Reshaping an antibody interface against tail completion protein gp17

The target is gp17 from Wohlfahrtiimonas chitiniclastica: MNQLIFNLFYQDDELKKLLTHKGMPQIFSGGLAPLDGALPYVTWQIISKVPTQTMGNQTKNNRSRIQFDIYSSDERQALQIQKLFNQRLERIGYVLRSAGPMREPETKHYRISQDVSFITGDLYE

The starting binder is an antibody Fv: VH: QVQLQQWGAGLLKPSETLSLTCAVYGGSITSANWSWIRQPPGKGLEWIGEITRSGSAYYNPSLKSRVTMSVDTSKNQFSLKVSSVTAADTAVYFCARQDSEIRGMYVWGKGTTVTVSS VL: QSVLTQPPSASGTPGQRVSISCSGSSSKILGGLVWWYQQLPGTAPKLLIFHNNKRPSGVPDRFSGSKSGTSASLAISGLRSEDEADYYCAAFDLILSAHVFGTGTKVTVL

The predicted pose of the binder on its target:
């Protein structure tokens, strides 16, 4: 999953420019965040993973539901990152739901939360 | 029940621009992704490019400098242009619909034969 | 430079099982999904298998797909004269954001 997320999103030149801080990718698995509080950044979390198989066939495919959270100090930047992510997502899947931009009361940062669905082969496990 | 009808000029001279159009019937052009694929005589299939439901275009790297795809939502049509054609661009050109779930080319046009003369 | 390699031809008699391999030149089949297309003479391709092993509605169950590592296979059991066609595998290259078709296999029914 980490390799898939990286290859799909970080390979886009515009996303790479927005999500790189001091040479480091600002895309983190759930529960992680930049230690220095740098913005923008994105987190991802597997919500569910369900095998999809045909009768009598042992080939494994998975349907994954992934939650993405986009954090930025700038509402327009959050929406820009969302647009670029969605352009990449529509080649391999689709958005199930989206929420935000929501302004966090204490930090005044913006957050967009999206659930996405896509099907992968075994090698992306 | 989606059906595709395609057309365009079938005979071109070198250096001209190939222009093909594909009309979508029985569905909205904004509900799917759309591809162009070509097949030179006696050879295999080559993916040319895809335009997504949101209007983003992606092209085969080997053709990217010469290819443009566009959508006309008011006519429910999408188009292919290939600039600076040569004899190597002689092929049957297909348009195709790509479903969001299957992500393969599920519905195909009947093809348009394009010949680039010498 | 993505390449999906298939044997140029395969043959069998009616009722036999024919298998067609599809192998990647590098990482193009790695973790990805595979599609198979049938092209009858003089016609557009038709989607035969999607997501490695699933059949669209209307495709007979004598067509089956499988994938192991960087290799995929299409099998035709109970071969019929109407199966004489060209067959192409396809995959999606995540790095190039591009669809890739295999080199194609001509199936002949003897």
């Amino acid at each position: 999953m980490n390799q898939l997320i990286f290859n799909l999103f970080y390979q886009d030149d515009e996303l790479k420019k927005l999500l790189t801080h001091k040479g480091m990718p600002q895309i983190f698995s759930g529960g992680l965040a930049p230690l220095d509080g740098a913005l923008p950044y994105v987190t991802w979390q597997i919500i569910s993973k369900v095998p999809t198989q045909t009768m009598g066939n042992q080939t494994k495919n998975n349907r994954s539901r992934i939650q993405f959270d986009i954090y930025s100090s700038d509402e327009r930047q959050a929406l820009q990152i969302q647009k670029l992510f969605n352009q990449r997502l529509e080649r391999i899947g689709y958005v199930l739901r989206s929420a935000g931009p929501m302004r966090e009361p204490e930090t005044k940062h913006y957050r967009i939360s999206q659930d996405v669905s896509f099907i992968t082969g075994d090698l992306y496990e | 029940q989606v059906q595709l009808q395609q057309w365009g000029a079938g005979l071109l001279k070198p250096s001209e621009t190939l222009s093909l159009t594909c009309a979508v019937y029985g569905g909205s052009i904004t509900s799917a992704n759309w591809s162009w694929i070509r097949q030179p005589p006696g050879k295999g299939l080559e993916w040319i490019g895809e335009i997504t439901r949101s209007g983003s275009a992606y092209y085969n790297p080997s053709l990217k400098s010469r290819v443009t795809m566009s959508v006309d939502t008011s006519k429910n049509q999408f188009s292919l242009k290939v600039s600076s054609v040569t004899a190597a661009d002689t092929a049957v050109y297909f348009c195709a619909r790509q479903d969001s779930e299957i992500r393969g080319m599920y519905v195909w046009g009947k093809g348009t034969t394009v010949t680039v003369s010498s | 430079q993505s390449v999906l390699t298939q044997p140029p031809s395969a043959s069998g008699t009616p009722g036999q099982r024919v298998s067609i391999s599809c192998s990647g030149s590098s990482s193009k089949i790695l973790g990805g999904l595979v599609w198979w297309y049938q092209q009858l003479p003089g016609t557009a391709p038709k989607l035969l298998i999607f997501h490695n092993n699933k059949r669209p509605s209307g495709v007979p169950d004598r067509f089956s797909g499988s994938k192991s590592g960087t290799s995929a296979s299409l099998a035709i059991s109970g071969l019929r004269s109407e199966d004489e066609a060209d067959y192409y595998c396809a995959a999606f290259d995540l790095i190039l954001s591009a669809h890739v078709f295999g080199t194609g296999t001509k199936v002949t029914v003897l």

The site combines the target's helical residues Gln87 to Ile92, a helical patch around Leu4 and Asn7, and strands and loops bearing Asn61, Arg63 and Ile119 to Tyr124. Heavy CDR2 meets Gln87, Glu90 and Arg91, with heavy Glu50 forming a salt bridge to Arg91, while the light chain covers much of the hydrophobic surface. Antibody residues are marked heavy or light, and unmarked residues belong to the target. Numbering is sequential along each chain. All structures and binding effects here are computed rather than measured.

Step 1 applies heavy S100L + heavy E101D + light L94P to the starting design, and predicted affinity improves. In CDR3, light Pro94 lies against Leu4, Asn7 and Leu8, whereas the leucine reached Leu4 and Tyr124. Its rigid, nonpolar ring may suit this helical patch. Heavy Asp101 preserves the salt bridge to Arg63 and the hydrogen bond to Tyr94, and heavy Leu100 only grazes Tyr94, as serine did. Heavy Arg53 also engages Glu90. No one substitution can take the credit, and all three enter the running best.

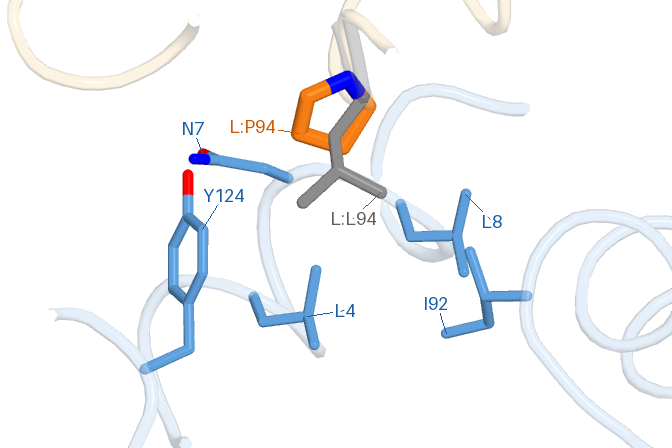
Light L94P, with the old side chain in gray, the new in orange, and target residues including Leu4, Asn7 and Leu8 in blue. Throughout, dashed lines are the polar contacts of just the one model drawn; some don't hold up in repeat predictions, and the text doesn't count them.

In step 2, calculations indicate that heavy L100W + light S27Y + light N52F + light I95L strongly disfavors complex formation. Of the replaced residues, only light Ile95 makes substantial contact, with Asn7 and Gln11. The new aromatic rings might crowd the interface, but the variant cannot be placed reliably, so the cause is unclear. The set is dropped.

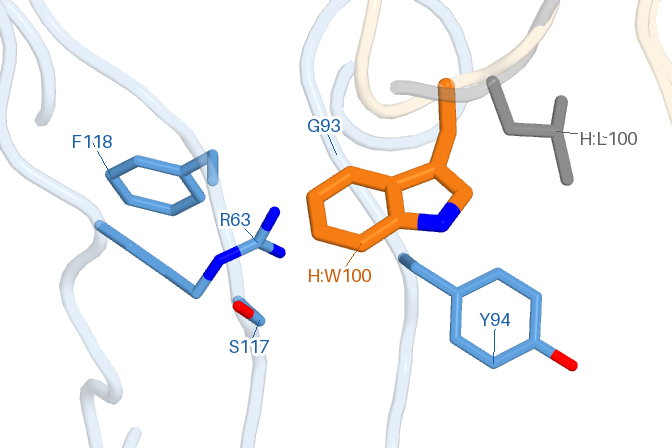
Heavy L100W near the target's Arg63, Tyr94 and Phe118.

Step 3, light K28D + light L33F, yields a binder predicted to grip less firmly than the running best. In CDR1, light Phe33 extends the leucine's contact with Gly121 to Ile119 and Thr120, but light Asp28 loses the backbone hydrogen bond that lysine made to Tyr124. The broader packing may not repay that loss, and neither change is kept.

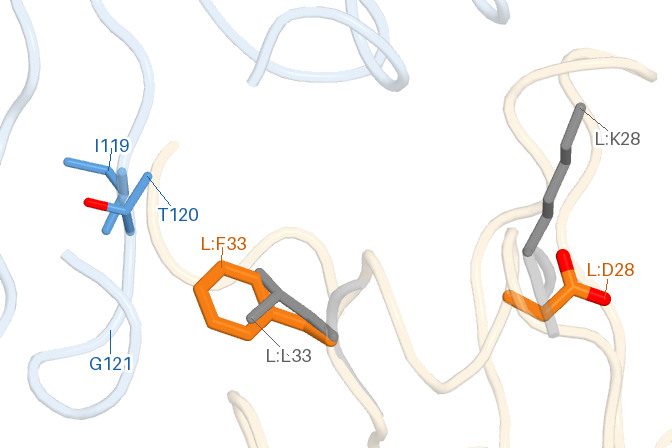
Light K28D + light L33F with the target's Ile119, Thr120 and Gly121, the old binder overlaid on the new pose.

In step 4, the modelled affinity conferred by light K54N exceeds that of the running best. This CDR2 lysine hydrogen-bonds to Thr52, whereas asparagine merely brushes Gln53 and Asn61. Elsewhere, light Ser97 switches a hydrogen bond from Arg88 to Arg91. The local contacts do not explain the gain, which may be indirect. The substitution is carried forward.

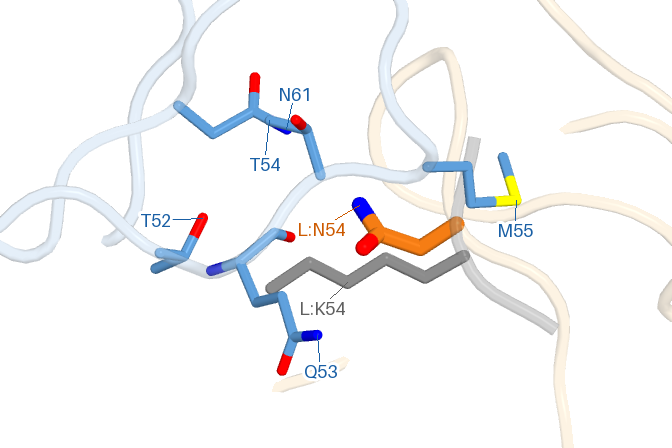
Light K54N beside the target's Thr52, Gln53 and Asn61.

After step 5, light G31T + light L33N + light S97N, predicted affinity falls sharply. In the running best, light Gly31 skims Leu123 and Tyr124, light Leu33 rests on Asn61, Ile119 and Thr120, and light Ser97 bonds to Arg91. A polar amide is plausibly a poor substitute for that leucine, though no dependable structure emerges to confirm it. All three are discarded.

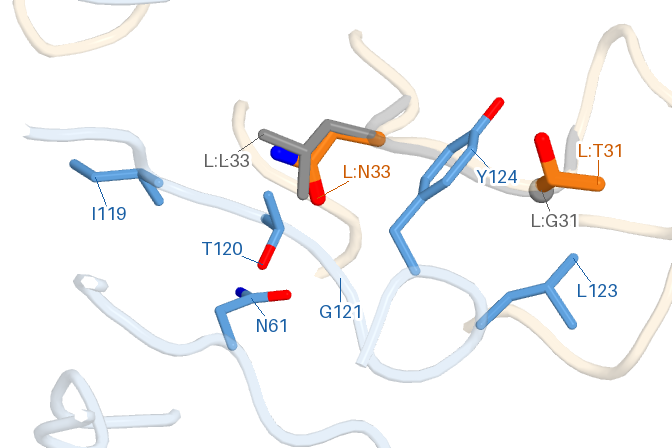
Light G31T + light L33N overlaid on the earlier pose, near the target's Ile119, Thr120 and Tyr124.

Step 6 tests light G32L, which is calculated to disfavor complex formation. Both residues make only glancing contact with Tyr124, but the backbone bond from light Lys28 to Tyr124 disappears. Glycine permits backbone angles that leucine resists, so loop shape may matter here. The glycine stays.

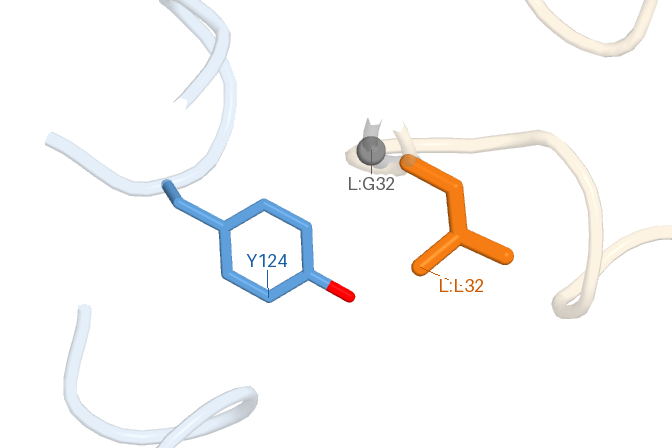
Light G32L next to the target's Tyr124.

Step 7, light G31S + light F92L + light P94I + light I95S, gives a binder expected to hold the target far less firmly. Light Phe92 fits against Leu8, Arg91 and Ile92, while leucine scarcely reaches the latter two. Light Ile94 moves off Leu4 and Leu8 toward Gln11, light Ser95 gives up the packing on Asn7 and Gln11, and light position 31 remains marginal. Eroded hydrophobic contact across light CDR3 is a likely cause, and the set is rejected.

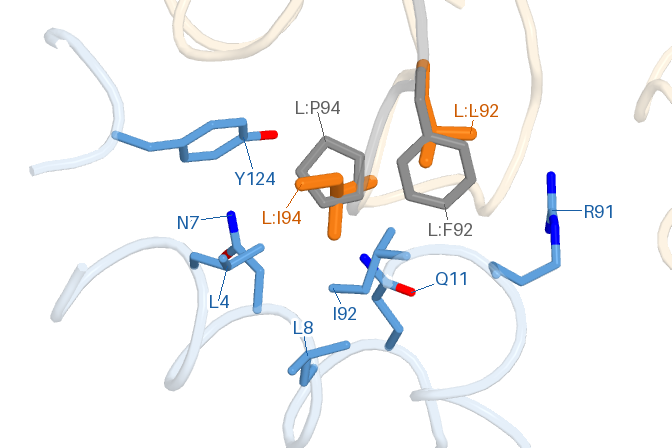
Light F92L + light P94I among the target's Leu4, Leu8, Gln11, Arg91 and Ile92.

In step 8, the computed affinity from heavy R103N + light G31Y + light N53D + light R55T trails that of the running best. Heavy Arg103 in CDR3 lies along Ile92 and bonds to the Ile119 backbone, but the shorter asparagine bonds to the Arg91 backbone instead. Light positions 53 and 55 lose touch with Met55, and light Tyr31 finds Gln3. Because the whole pose shifts, the effects are hard to separate. None of the changes is retained.

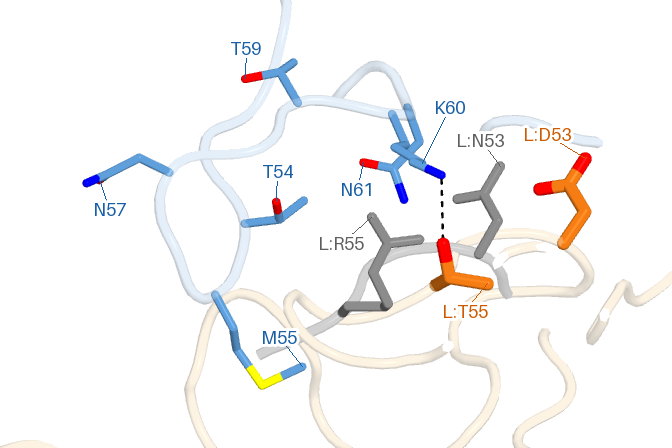
Light N53D + light R55T near the target's Met55, Thr59 and Asn61.

Step 9 introduces light D93P, and predicted affinity is reduced. Neither residue contacts the target consistently, yet neighboring light Pro94 leaves Asn7 and Leu8, and light Ser97 loses a hydrogen bond to Arg91. Proline may reshape the loop unfavorably in this sequence context. The running best stands.

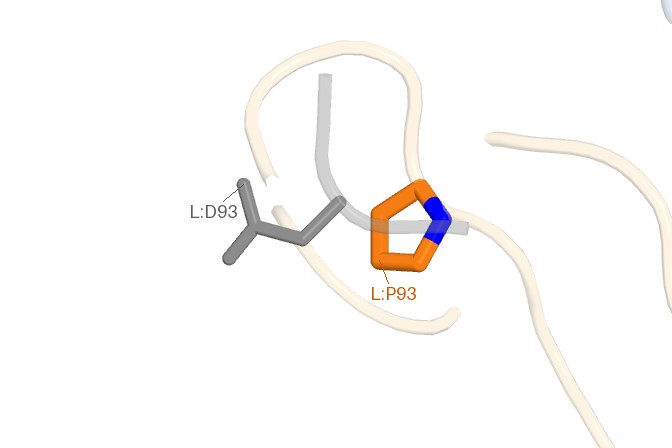
Light D93P, with no target residue close enough to draw.

For step 10, calculations indicate that heavy Y58F + heavy Y106D + light F92L + light S97N greatly disfavors binding. Light Leu92 again fails to reproduce the phenylalanine's packing, and light Pro94 loses its hold on Leu4, Asn7 and Leu8. Heavy Phe58 lacks the hydroxyl for bonding to the Gln87 backbone but rests on Arg88 and Arg91. Light Asn97 keeps the bonds to Arg91, and heavy position 106 stays out of contact. The parallel with step 7 casts suspicion on light F92L without isolating it. The set is dropped.

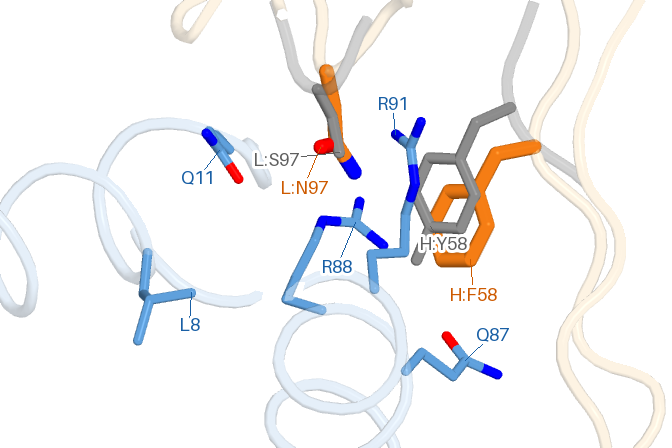
Heavy Y58F + light S97N around the target's Gln11, Gln87, Arg88 and Arg91.

Step 11, heavy A57I + heavy Y58F + light K28E + light H51L, yields a binder modelled to grip more firmly. Heavy Phe58 trades the tyrosine's hydrogen bond for packing across Gln87, Arg88 and Arg91, whose side chains offer a ring nonpolar stems beneath their polar tips. Light Glu28 keeps the backbone bond to Tyr124 and adds a hydrogen bond to Asn7. Light Leu51 repeats the histidine's contacts with Asn61 and Ile119, and heavy position 57 makes no lasting contact either way. Although heavy Asp101 loses its bond to Tyr94, the four advance as a group.

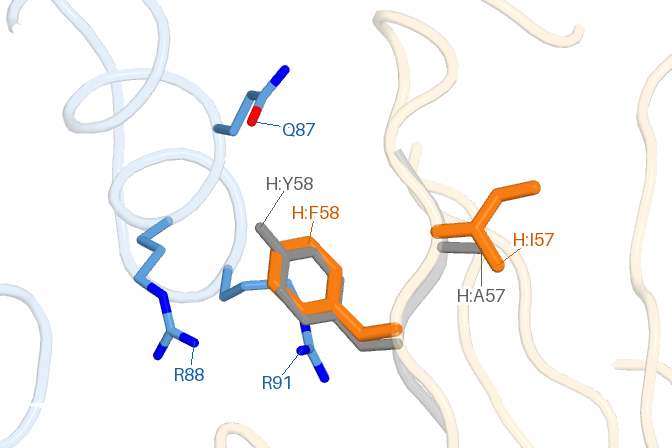
Heavy A57I + heavy Y58F by the target's Gln87, Arg88 and Arg91.

In step 12, the predicted affinity conferred by light I95S roughly equals that of the running best. Serine still touches Asn7 but not Gln11, suggesting that the isoleucine's extra reach matters little. With no clear gain, isoleucine remains.

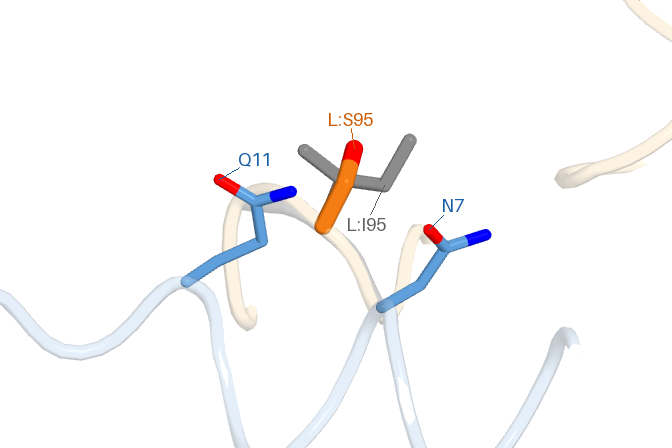
Light I95S beside the target's Asn7 and Gln11.

After step 13, heavy S56A + light D93P, computed affinity improves. Heavy Ala56 in CDR2 sits against Gln87 as serine did, and light position 93 still has no steady partner, so the contacts offer no explanation. The same proline was unfavorable alone in step 9. Either the alanine compensates or the changed background accommodates it better. Both substitutions are kept.

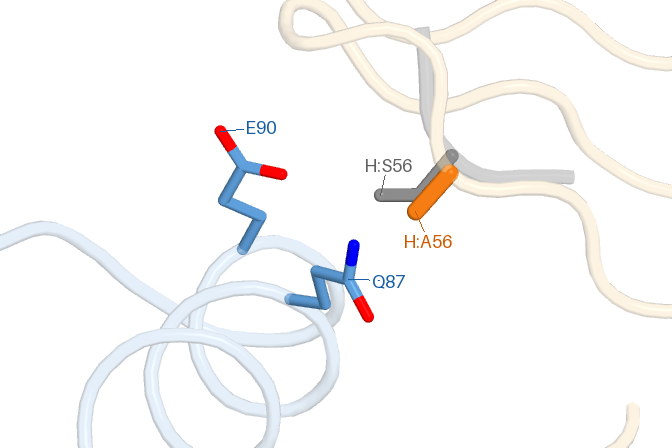
Heavy S56A near the target's Gln87 and Glu90.

In step 14, heavy T52V + light E28R + light F92W is calculated to disfavor complex formation. Heavy Val52 resembles threonine in shape and packs against Glu90 and Arg91, but has no hydroxyl to bond to Glu90. Light Arg28 loses faint contacts with Gln3 and Asn7. Light Trp92 reaches the same partners as phenylalanine, while light Ser97 loses a bond to Arg91 and light Lys67 its bond to Thr59. The missing hydrogen bonds may explain the decline, and the set is not kept.

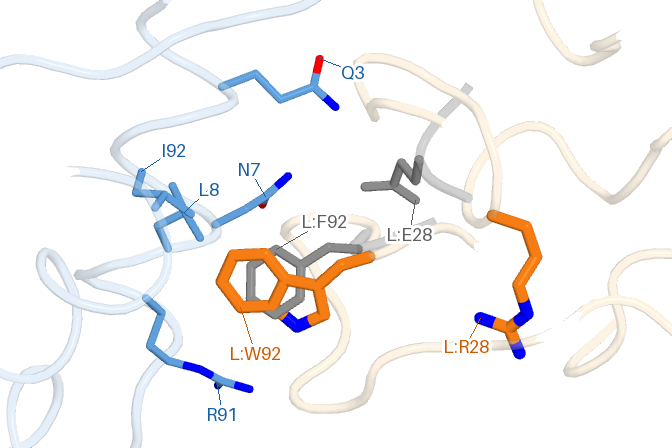
Light E28R + light F92W with the target's Gln3, Asn7, Leu8, Arg91 and Ile92.

Step 15, light L33N + light I95S, produces a binder with a weaker predicted grip. Light Asn33 leaves the leucine's place on Ile119, Thr120 and Gly121 for Tyr124, and light Ser95 exchanges Asn7 for a backbone bond to Arg88. The pose shifts, and heavy Arg103 and light Leu51 also lose Ile119. Since light I95S was about neutral earlier, light L33N is the likelier cause, consistent with step 5. Neither is adopted.

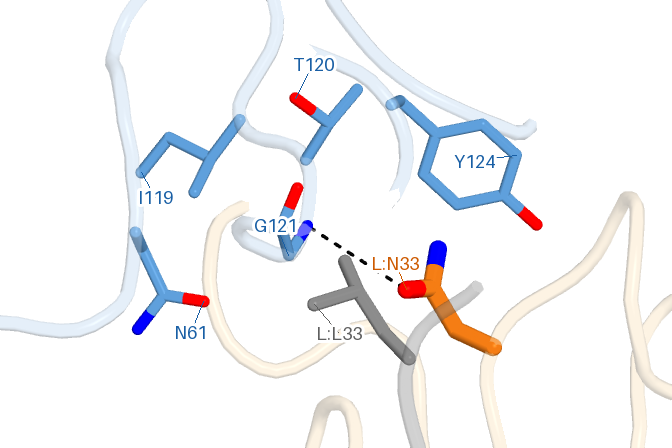
Light L33N near the target's Ile119, Thr120, Gly121 and Tyr124.

In step 16, the expected affinity from heavy Y106D + light G31S + light G32L falls below that of the running best. Heavy position 106 remains outside the interface, and the replacements for the glycines lose their slight contact with the Leu123 and Tyr124 region. Light CDR3 also sheds contacts with Asn7, Leu8 and Arg91. As in step 6, altered light CDR1 geometry may be responsible. The set is discarded.

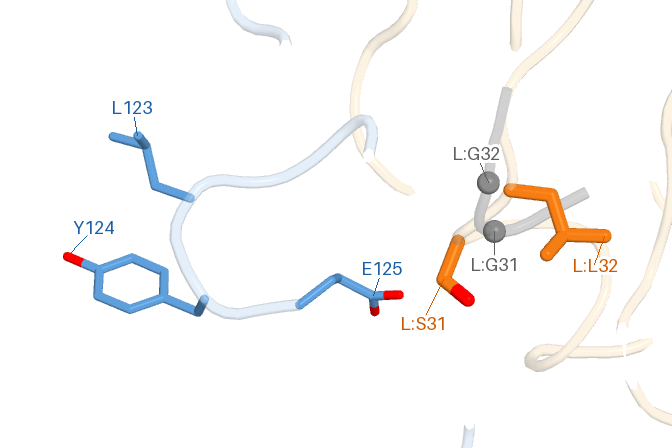
Light G31S + light G32L beside the target's Leu123, Tyr124 and Glu125.

After step 17, heavy E50W + heavy T52H + light G32L, predicted affinity is greatly reduced. No trustworthy pose is obtained, so only the old contacts offer clues. Tryptophan cannot replace the salt bridge from heavy Glu50 to Arg91, histidine may fit poorly where heavy Thr52 bonds to Glu90, and light G32L was already unfavorable alone. The running best is unchanged.

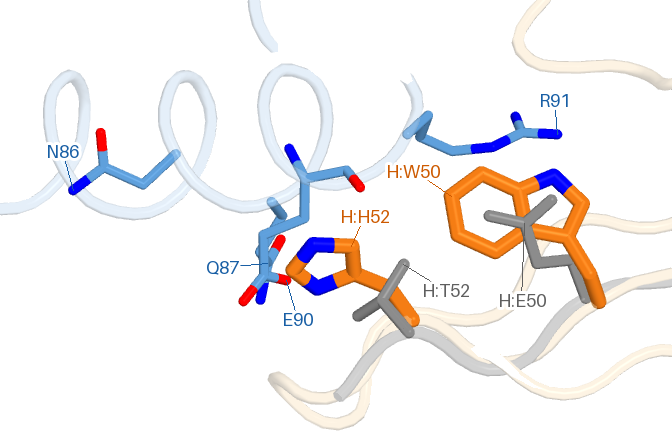
Heavy E50W + heavy T52H overlaid on the earlier pose, near the target's Gln87, Glu90 and Arg91.

The best design overall comes from step 13. It is predicted to bind far better than the start, with a confidently modelled interface. It carries S56A + A57I + Y58F + S100L + E101D on the heavy chain and K28E + H51L + K54N + D93P + L94P on the light chain.

Its sequence is: VH: QVQLQQWGAGLLKPSETLSLTCAVYGGSITSANWSWIRQPPGKGLEWIGEITRSGAIFYNPSLKSRVTMSVDTSKNQFSLKVSSVTAADTAVYFCARQDLDIRGMYVWGKGTTVTVSS VL: QSVLTQPPSASGTPGQRVSISCSGSSSEILGGLVWWYQQLPGTAPKLLIFLNNNRPSGVPDRFSGSKSGTSASLAISGLRSEDEADYYCAAFPPILSAHVFGTGTKVTVL

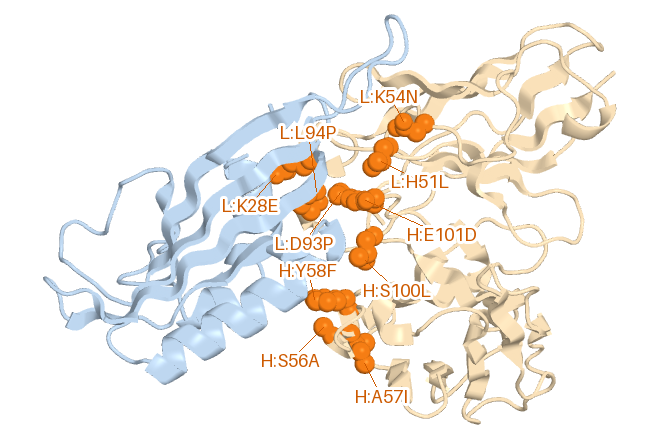
The final complex, with the target in pale blue, the binder in pale orange, and side chains that differ from the start as orange spheres.

Against this target, the predictions favor polar partners for the charged residues: acids at heavy 50 and 101 facing Arg91 and Arg63, small hydroxyl groups at heavy 52 and 54 for Glu90, and serine at light 97 for Arg91. Around these they favor nonpolar packing, with phenylalanines at heavy 58 and light 92 against Arg91, proline at light 94 against Leu4, and leucines at light 33 and 51 against Ile119, whose backbone the long heavy Arg103 also reaches.

The predictions argue against shrinking light Phe92 to leucine, replacing light Leu33 with asparagine or phenylalanine, putting leucine in place of light Gly32, or removing the polar partners of Glu90 and Arg91. Most of these preferences rest on grouped substitutions, and even a position without target contact, such as light 93, is best judged in the sequence that surrounds it.